# Side-chain preferences of a nanobody against a DUF3876 protein

A strand tyrosine, with glutamates and other tyrosines nearby, lay at the centre of the nanobody's site on the target, a DUF3876 domain-containing protein from Saprospirales. All structures and effects described here were computed from predicted interfaces, not measured.

Target sequence: MKTKWSLAFLTVLVLTLTACHDYFDYDDLAFVGAWESNKYYVEVYEDGYGYYQKRHRPGVECEVRIKKRKIVFDWPGGRKAFCIDAPPSIEINTGEVFMILDGRKFYRL

Starting nanobody sequence: QLQLVESGGGLVQAGGSMRLSCAASRNVFFYTMGWHRQAPGKQRELVAKIFGGSTDYADSVKGRFTISRDNTKNTVYLQMNSLKVEDTAVYYCAAEHDRARVETWGQGTQVTVSS

Predicted complex (target, then binder):
């Protein structure tokens, strides 16, 4: 993964100087829900608000903006932007809904 | 779905010790993990729970049972010492995500304490 991923994206990254992959067609409402990874827990609400929690830190209520290639959690003390590497999709083997943000898999709870 | 599988139960003499394990299919860092038990004819009761660095125990097991977790193995343990016949029950592992209101249970493991 690291070498193969780095080589493919190094070629694209060197030519485009972008931190995120190409955007996907998706419905912003697909992001609504509670999502968990091994490092982050996030919530996205229909009204554009949400919740962001990094492991070992308290969670915060935030505003959520979904852009073509990024999802951004903003709060008074900071912000966190994730690249959307894969929008919400169904995992065929399990039927679970997942997405991939900054290379990290999040499962909808 | 998050899945929990208990192991380590069996038959043990009163006064003995036993260690139960609960293997989770995914990371459970954001969950309160717990052990519950149900003796025949009784309601299921909380035995111990752990969230972050905080633990809590039922009065009937304080000083005898210890809950712990190994986040690198996605595993929660219940060390049971000084076992009594009244500890005989099916022991269930549970994972609760309070904010998301999600609760998952294992299938249980039988612990039988003989006199």
């Amino acid at each position: 993964m690291k070498t193969k991923w780095s080589l493919a994206f190094l070629t694209v990254l060197v030519l485009t100087l972008t931190a995120c992959h190409d955007y996907f067609d998706y419905d912003d409402l697909a992001f609504v829900g509670a999502w968990e990874s091994n490092k982050y827990y996030v919530e996205v609400y229909e009204d554009g608000y949400g919740y962001y929690q990094k492991r070992h830190r308290p969670g915060v209520e935030c505003e959520v903006r979904i852009k073509k290639r990024k999802i951004v959690f903003d709060w008074p003390g900071g912000r966190k932007a994730f690249c959307i590497d894969a929008p919400p999709s169904i995992e065929i083997n399990t039927g679970e809904v997942f997405m991939i943000l900054d290379g990290r898999k999040f499962y909808r709870l | 779905q998050l899945q929990l599988v208990e192991s380590g139960g069996g038959l043990v003499q009163a006064g003995g010790s036993m260690r139960l394990s609960c293997a989770a299919s995914r990371n459970v860092f954001f969950y309160t993990m717990g052990w519950h038990r149900q003796a025949p004819g009784k309601q299921r009761e909380l035995v111990a729970k752990i969230f972050g660095g905080s633990t809590d125990y039922a009065d009937s097991v304080k000083g005898r049972f210890t809950i712990s977790r190994d986040n690198t193995k996605n595993t929660v343990y219940l060390q049971m010492n000084s076992l009594k016949v009244e500890d005989t029950a099916v022991y269930y592992c549970a994972a609760e995500h309070d904010r998301a209101r999600v609760e998952t249970w294992g299938q249980g493991t039988q612990v039988t304490v003989s006199s």

Numbering ran sequentially along each chain, not by an antibody scheme. The central tyrosine, target Y41, met the nanobody's F30 in CDR1 and its H97, R99 and A100 in CDR3. Each variant changed the best nanobody so far, called the template, and was compared with it.

## 1. G52→E

G52, in CDR2, had no steady contact with the target. Predicted binding under G52→E was greatly improved, and this variant became the template. The glutamate found no steady partner either, so the contacts did not explain the gain.

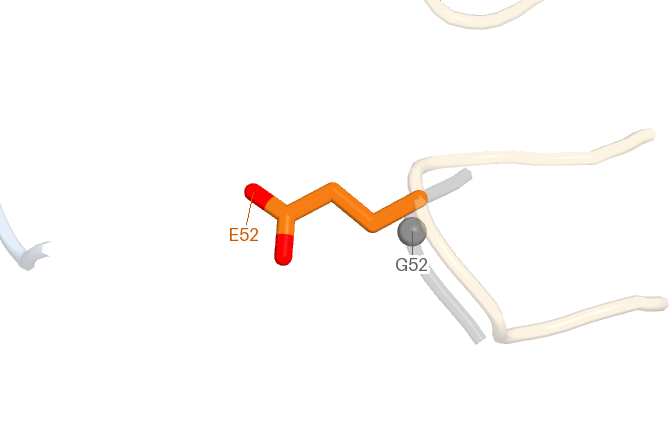
G52→E is shown with the old residue gray and the new orange, and no target residue (blue in other close-ups) near enough to draw. The close-ups each come from a single predicted structure, whose polar contacts are dashed; only those that persist from model to model count as bonds in the text.

## 2. F30→L and Y31→V

In CDR1, F30 nestled among target K39, Y40, Y41, Q53 and R55, while Y31 rested on target E36. For this variant, predicted affinity declined steeply, and the template stood. No reliable pose emerged. Smaller aliphatic groups probably could not replace the broad rings, although neither change was tested alone.

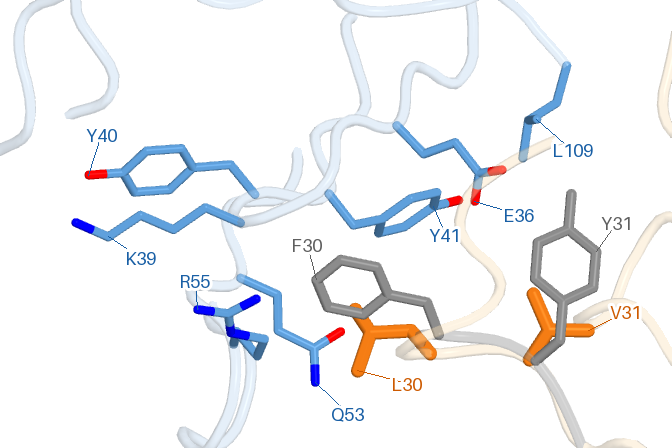
F30→L and Y31→V are overlaid on the earlier pose near target E36, Y41, Q53 and R55.

## 3. R99→N and A100→V

R99 lay against target Y41, E43 and Y51, formed salt bridges with E43 and E61, and hydrogen-bonded to Y45. A100 grazed target A34, Y41 and L109. The modelled effect on binding was strongly negative, and both changes were dropped. The nanobody could not be placed with confidence, plausibly because asparagine lacked arginine's reach and charge, though valine may have contributed.

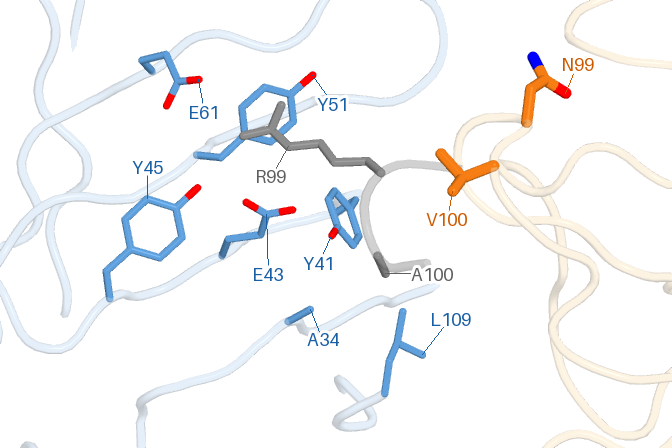
R99→N and A100→V are overlaid on the earlier pose near target Y41, E43, Y45 and E61.

## 4. N27→D and F29→V

In CDR1, N27 touched target N38, and F29 lay across target R55 and H56. This variant was expected to bind more avidly than the template, and replaced it. D27 retained N38 and added a salt bridge to target R55, V29 kept only R55, and F30 gained target K54. Charge pairing offered a likely reason, but the two changes were not separated.

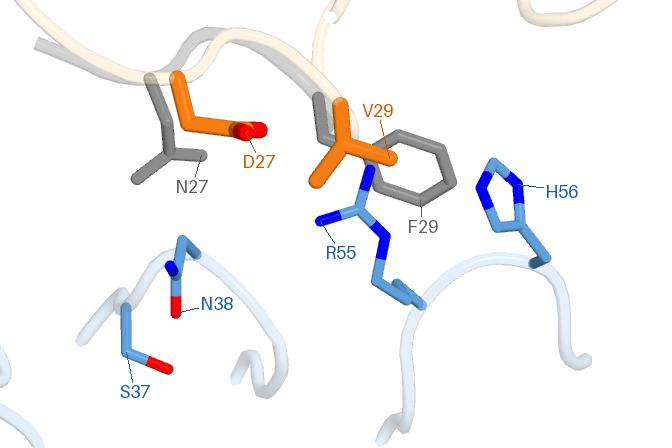
N27→D and F29→V appear with target S37, N38, R55 and H56.

## 5. D27→L

D27 touched target N38 and paired with R55. Computed binding under D27→L was impaired, so aspartate stayed. Leucine still met N38 but could not form the salt bridge. New contacts from V29 to target N38 and from E52 to target H56 apparently did not compensate for the missing charge.

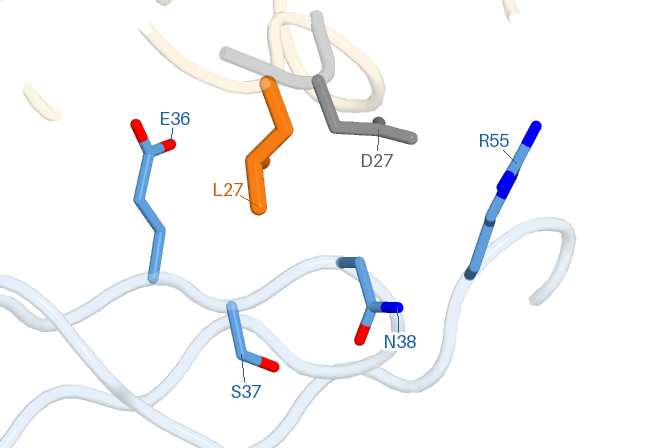
D27→L is shown beside target E36, S37, N38 and R55.

## 6. R26→H

R26, in CDR1, formed a salt bridge with target E96 and leaned on Y107. With histidine there, predicted affinity fell sharply, and arginine was retained. H26 held no steady contact, the pose shifted, and D27 lost its bridge to target R55. The shorter, mostly neutral side chain probably could not tether this loop.

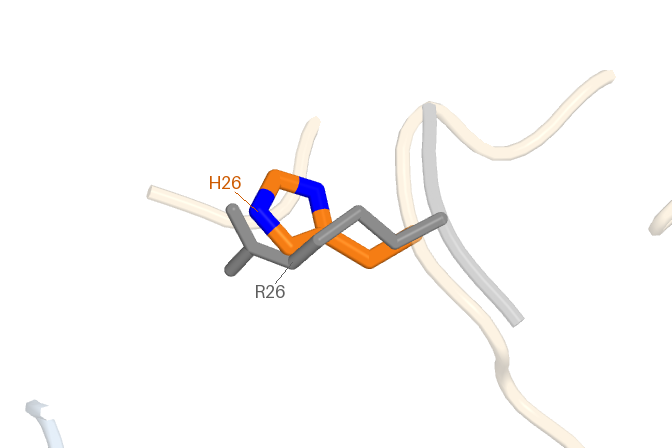
R26→H is shown with the old nanobody overlaid on the new pose and no target residue near enough to draw.

## 7. D98→I

D98, in CDR3, had no stable partner on the target. The predicted effect of D98→I on binding was strongly positive, and the change entered the template. Isoleucine only brushed target Q53, while E52 gained a hydrogen bond to target H56. Removing a negative charge near an acidic surface, or reshaping the loop, may have mattered more than direct contact.

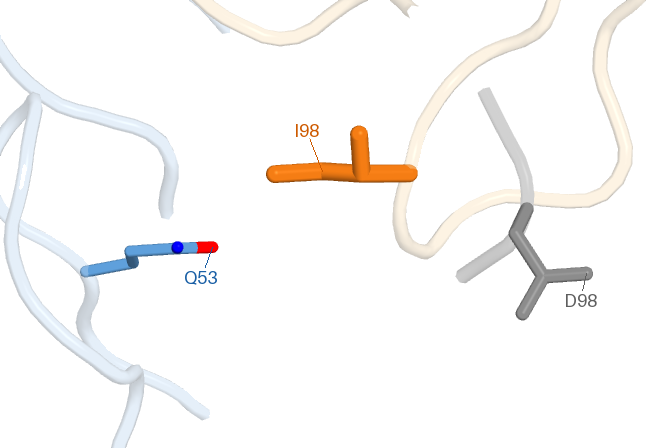
D98→I appears beside target Q53.

## 8. R99→Y

R99 lay along target Y41 and Y51, paired with E43 and hydrogen-bonded to Y45. The tyrosine variant was expected to bind far less avidly than the template and was set aside. Y99 touched target Y41 and hydrogen-bonded to Q53, but lost E43, Y45 and Y51, while F30 lost target E36, Q53 and K54. Although R26 gained a bridge to target E36 and H97 reached target L109, a rigid, neutral ring seemed ill suited to this acidic patch.

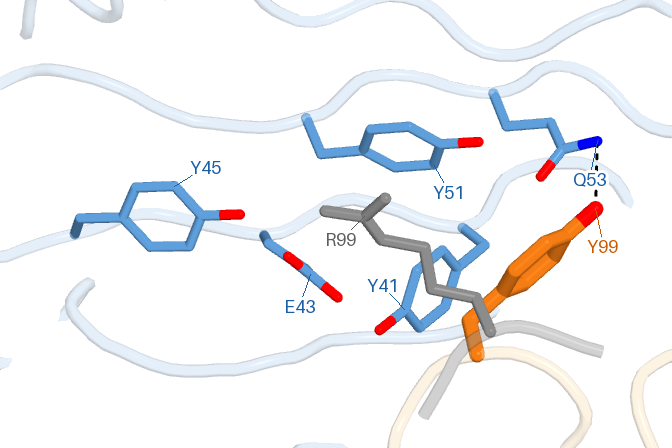
R99→Y is shown among target Y41, E43, Y45, Y51 and Q53.

## 9. Y31→K and A100→M

Y31 rested on target E36 and hydrogen-bonded to it, while A100 skimmed target Y41 and L109. Modelled binding under these changes was severely impaired, and neither was kept. Yet K31 formed a salt bridge with E36, and M100 settled against target A34, Y41 and L109. These contacts did not explain the decline, which may have reflected the lost ring or crowding by methionine.

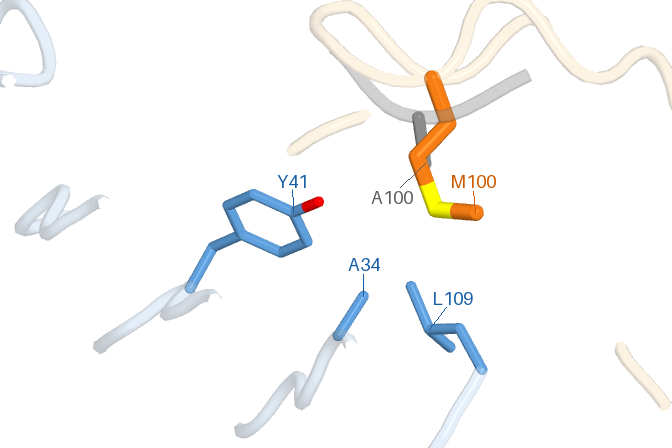
A100→M appears with target A34, Y41 and L109.

## 10. V29→Q

V29 sat against target R55. For the glutamine variant, computed affinity declined, and valine remained. Q29 met the same arginine, leaving the cause unclear. A flexible polar side chain may have been costlier to immobilize and strip of water.

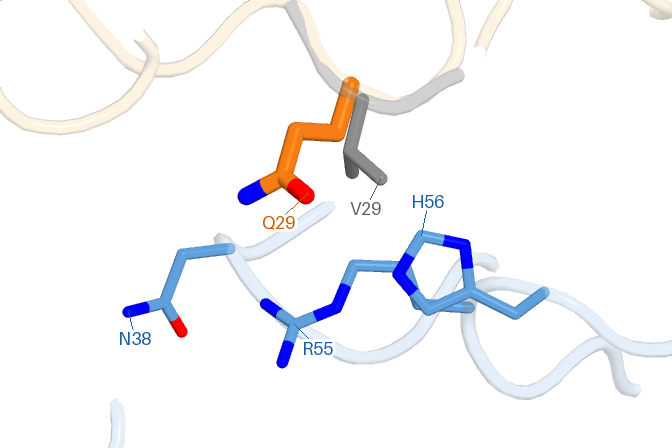
V29→Q is shown near target N38, R55 and H56.

## 11. R26→I

R26 still paired with target E96 and lay on Y107. The predicted effect of R26→I was negative, and the template was unchanged. Isoleucine lost both partners and merely grazed target E36. As with histidine, the loss suggested a need for length and positive charge.

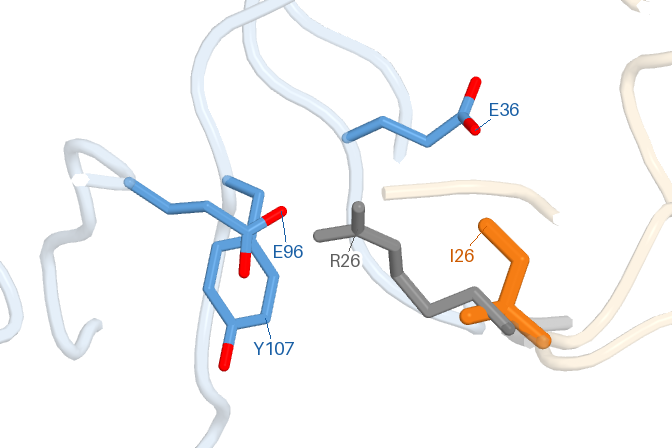
R26→I appears with target E36, E96 and Y107.

## 12. Y31→F and I98→V

Y31 was hydrogen-bonded to target E36, and I98 lightly touched target Q53. This variant was expected to bind much less avidly than the template and was not retained. F31 scarcely reached E36, V98 still brushed Q53, and H97 gained target L109. Loss of the tyrosine hydroxyl was a plausible cause, though the smaller residue at 98 could not be excluded.

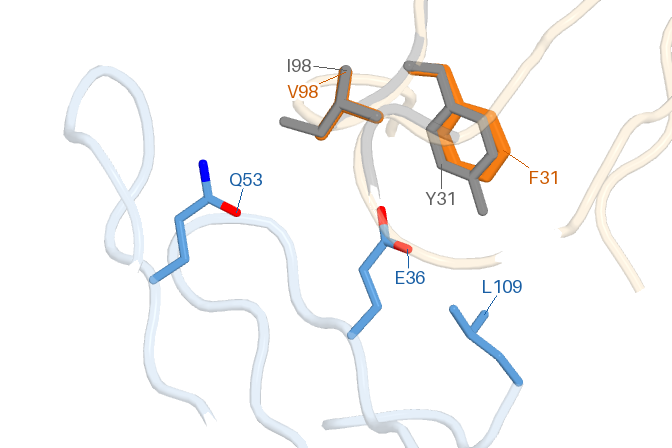
Y31→F and I98→V are shown with target E36, Q53 and L109.

## 13. H97→T

H97 hydrogen-bonded to target E36 and pressed against Y41. Predicted binding under H97→T was greatly impaired, so histidine stayed. No dependable pose was obtained. Threonine was probably too short to serve both the carboxylate and the ring.

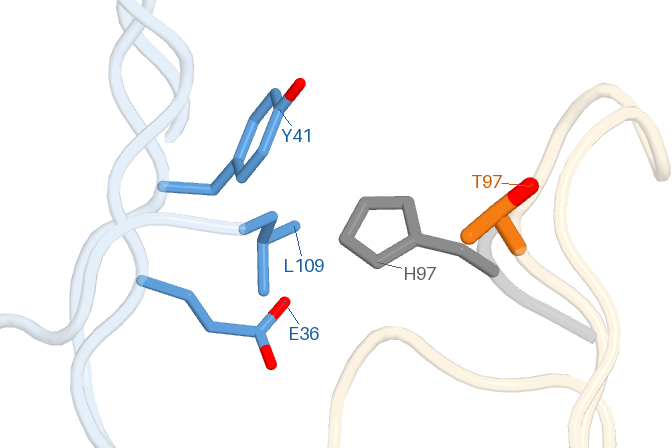
H97→T is overlaid on the earlier pose beside target E36, Y41 and L109.

## 14. D27→L and H97→N

In this template D27 touched only target N38, while H97 linked target E36 and Y41. For the double variant, modelled affinity dropped steeply, and both changes were discarded. Its placement was uncertain. Leucine had already been unfavorable on an earlier template, and asparagine, polar but ringless, probably added to the loss.

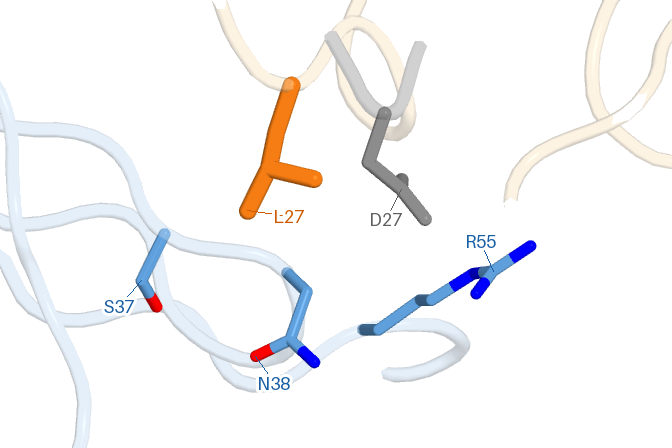
D27→L appears near target S37, N38 and R55.

## 15. V29→L and T104→Y

V29 contacted target R55, whereas T104, in CDR3, had no consistent partner. The computed effect on binding was negative, and the template stood. L29 kept R55, and Y104 just reached target L109. The extra bulk apparently bought little, but the loss could not be assigned to either change.

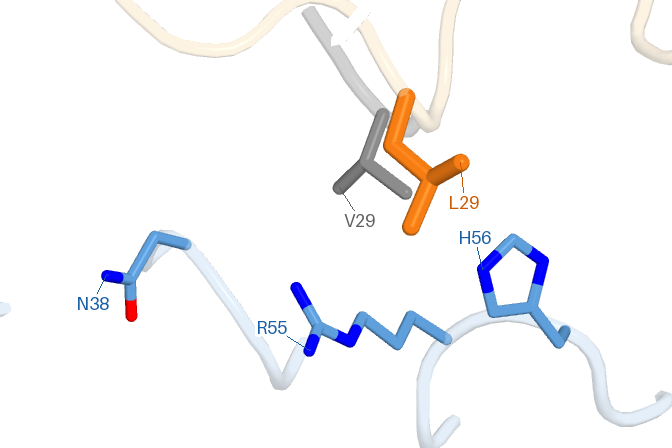
V29→L is shown beside target N38, R55 and H56.

## 16. V29→L and E52→D

V29 touched target R55, and E52 lay against target H56 and hydrogen-bonded to it. This variant was predicted to bind less avidly than the template and was dropped. L29 again met R55, while the shorter D52 kept the hydrogen bond but lost the packing. Either change could have been responsible, since leucine also featured in the preceding decline.

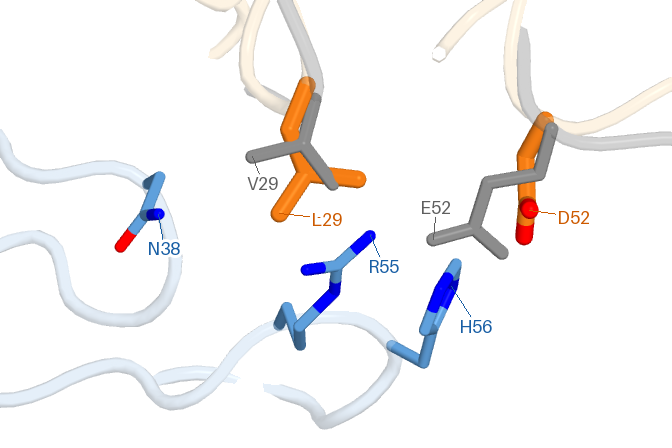
V29→L and E52→D appear with target N38, R55 and H56.

## 17. R99→I

R99 spanned target Y41 and Y51 and made polar contacts with E43 and Y45. Modelled binding under R99→I was impaired, and arginine was kept. Isoleucine touched target Y41, Y51 and Q53 but lost the polar contacts. F30, R26 and H97 changed partners as in the tyrosine variant, and V29 gained target N38. Retaining Y51 may explain why isoleucine cost less than tyrosine.

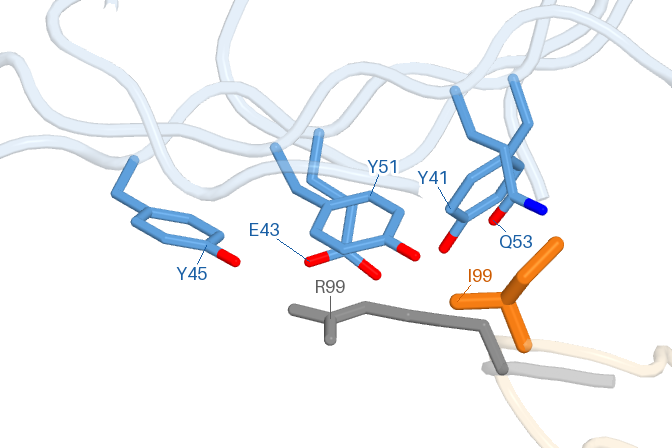
R99→I is shown among target Y41, E43, Y45, Y51 and Q53.

## The resulting design and the target's preferences

The best design was variant 7, carrying N27→D, F29→V, G52→E and D98→I. Its interface was confidently modelled, and its predicted binding far exceeded that of the start.

Final nanobody sequence: QLQLVESGGGLVQAGGSMRLSCAASRDVVFYTMGWHRQAPGKQRELVAKIFEGSTDYADSVKGRFTISRDNTKNTVYLQMNSLKVEDTAVYYCAAEHIRARVETWGQGTQVTVSS

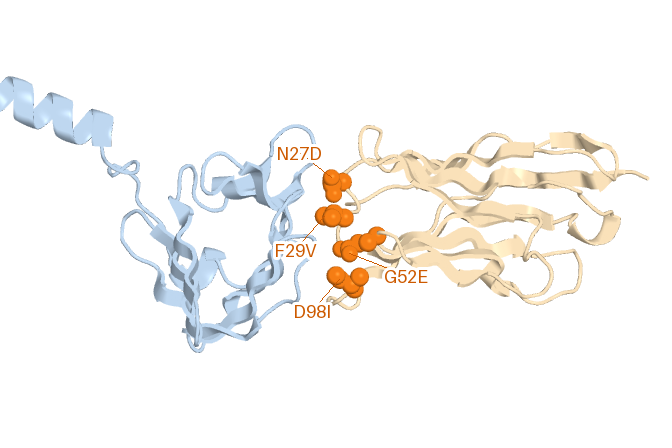
The final complex shows the target in pale blue and the nanobody in pale orange, with side chains differing from the start as orange spheres.

The predictions favored a binder with long, positive side chains at 26 and 99, where arginines paired with target E96 and E43 while lying against tyrosines. At the centre, they favored H97 between target E36 and Y41. On the evidence of paired changes only, they also favored the ring of F30 against target Y41 and its neighbours, and a hydroxyl-bearing ring at 31 facing target E36.

Around this core, the predictions preferred acidic residues at binder positions 27 and 52, near the target's R55–H56 loop, with compact valine at 29 and isoleucine over aspartate at 98. They argued against neutralizing either arginine or removing the central rings, and gave no support for added bulk at 29, 100 or 104.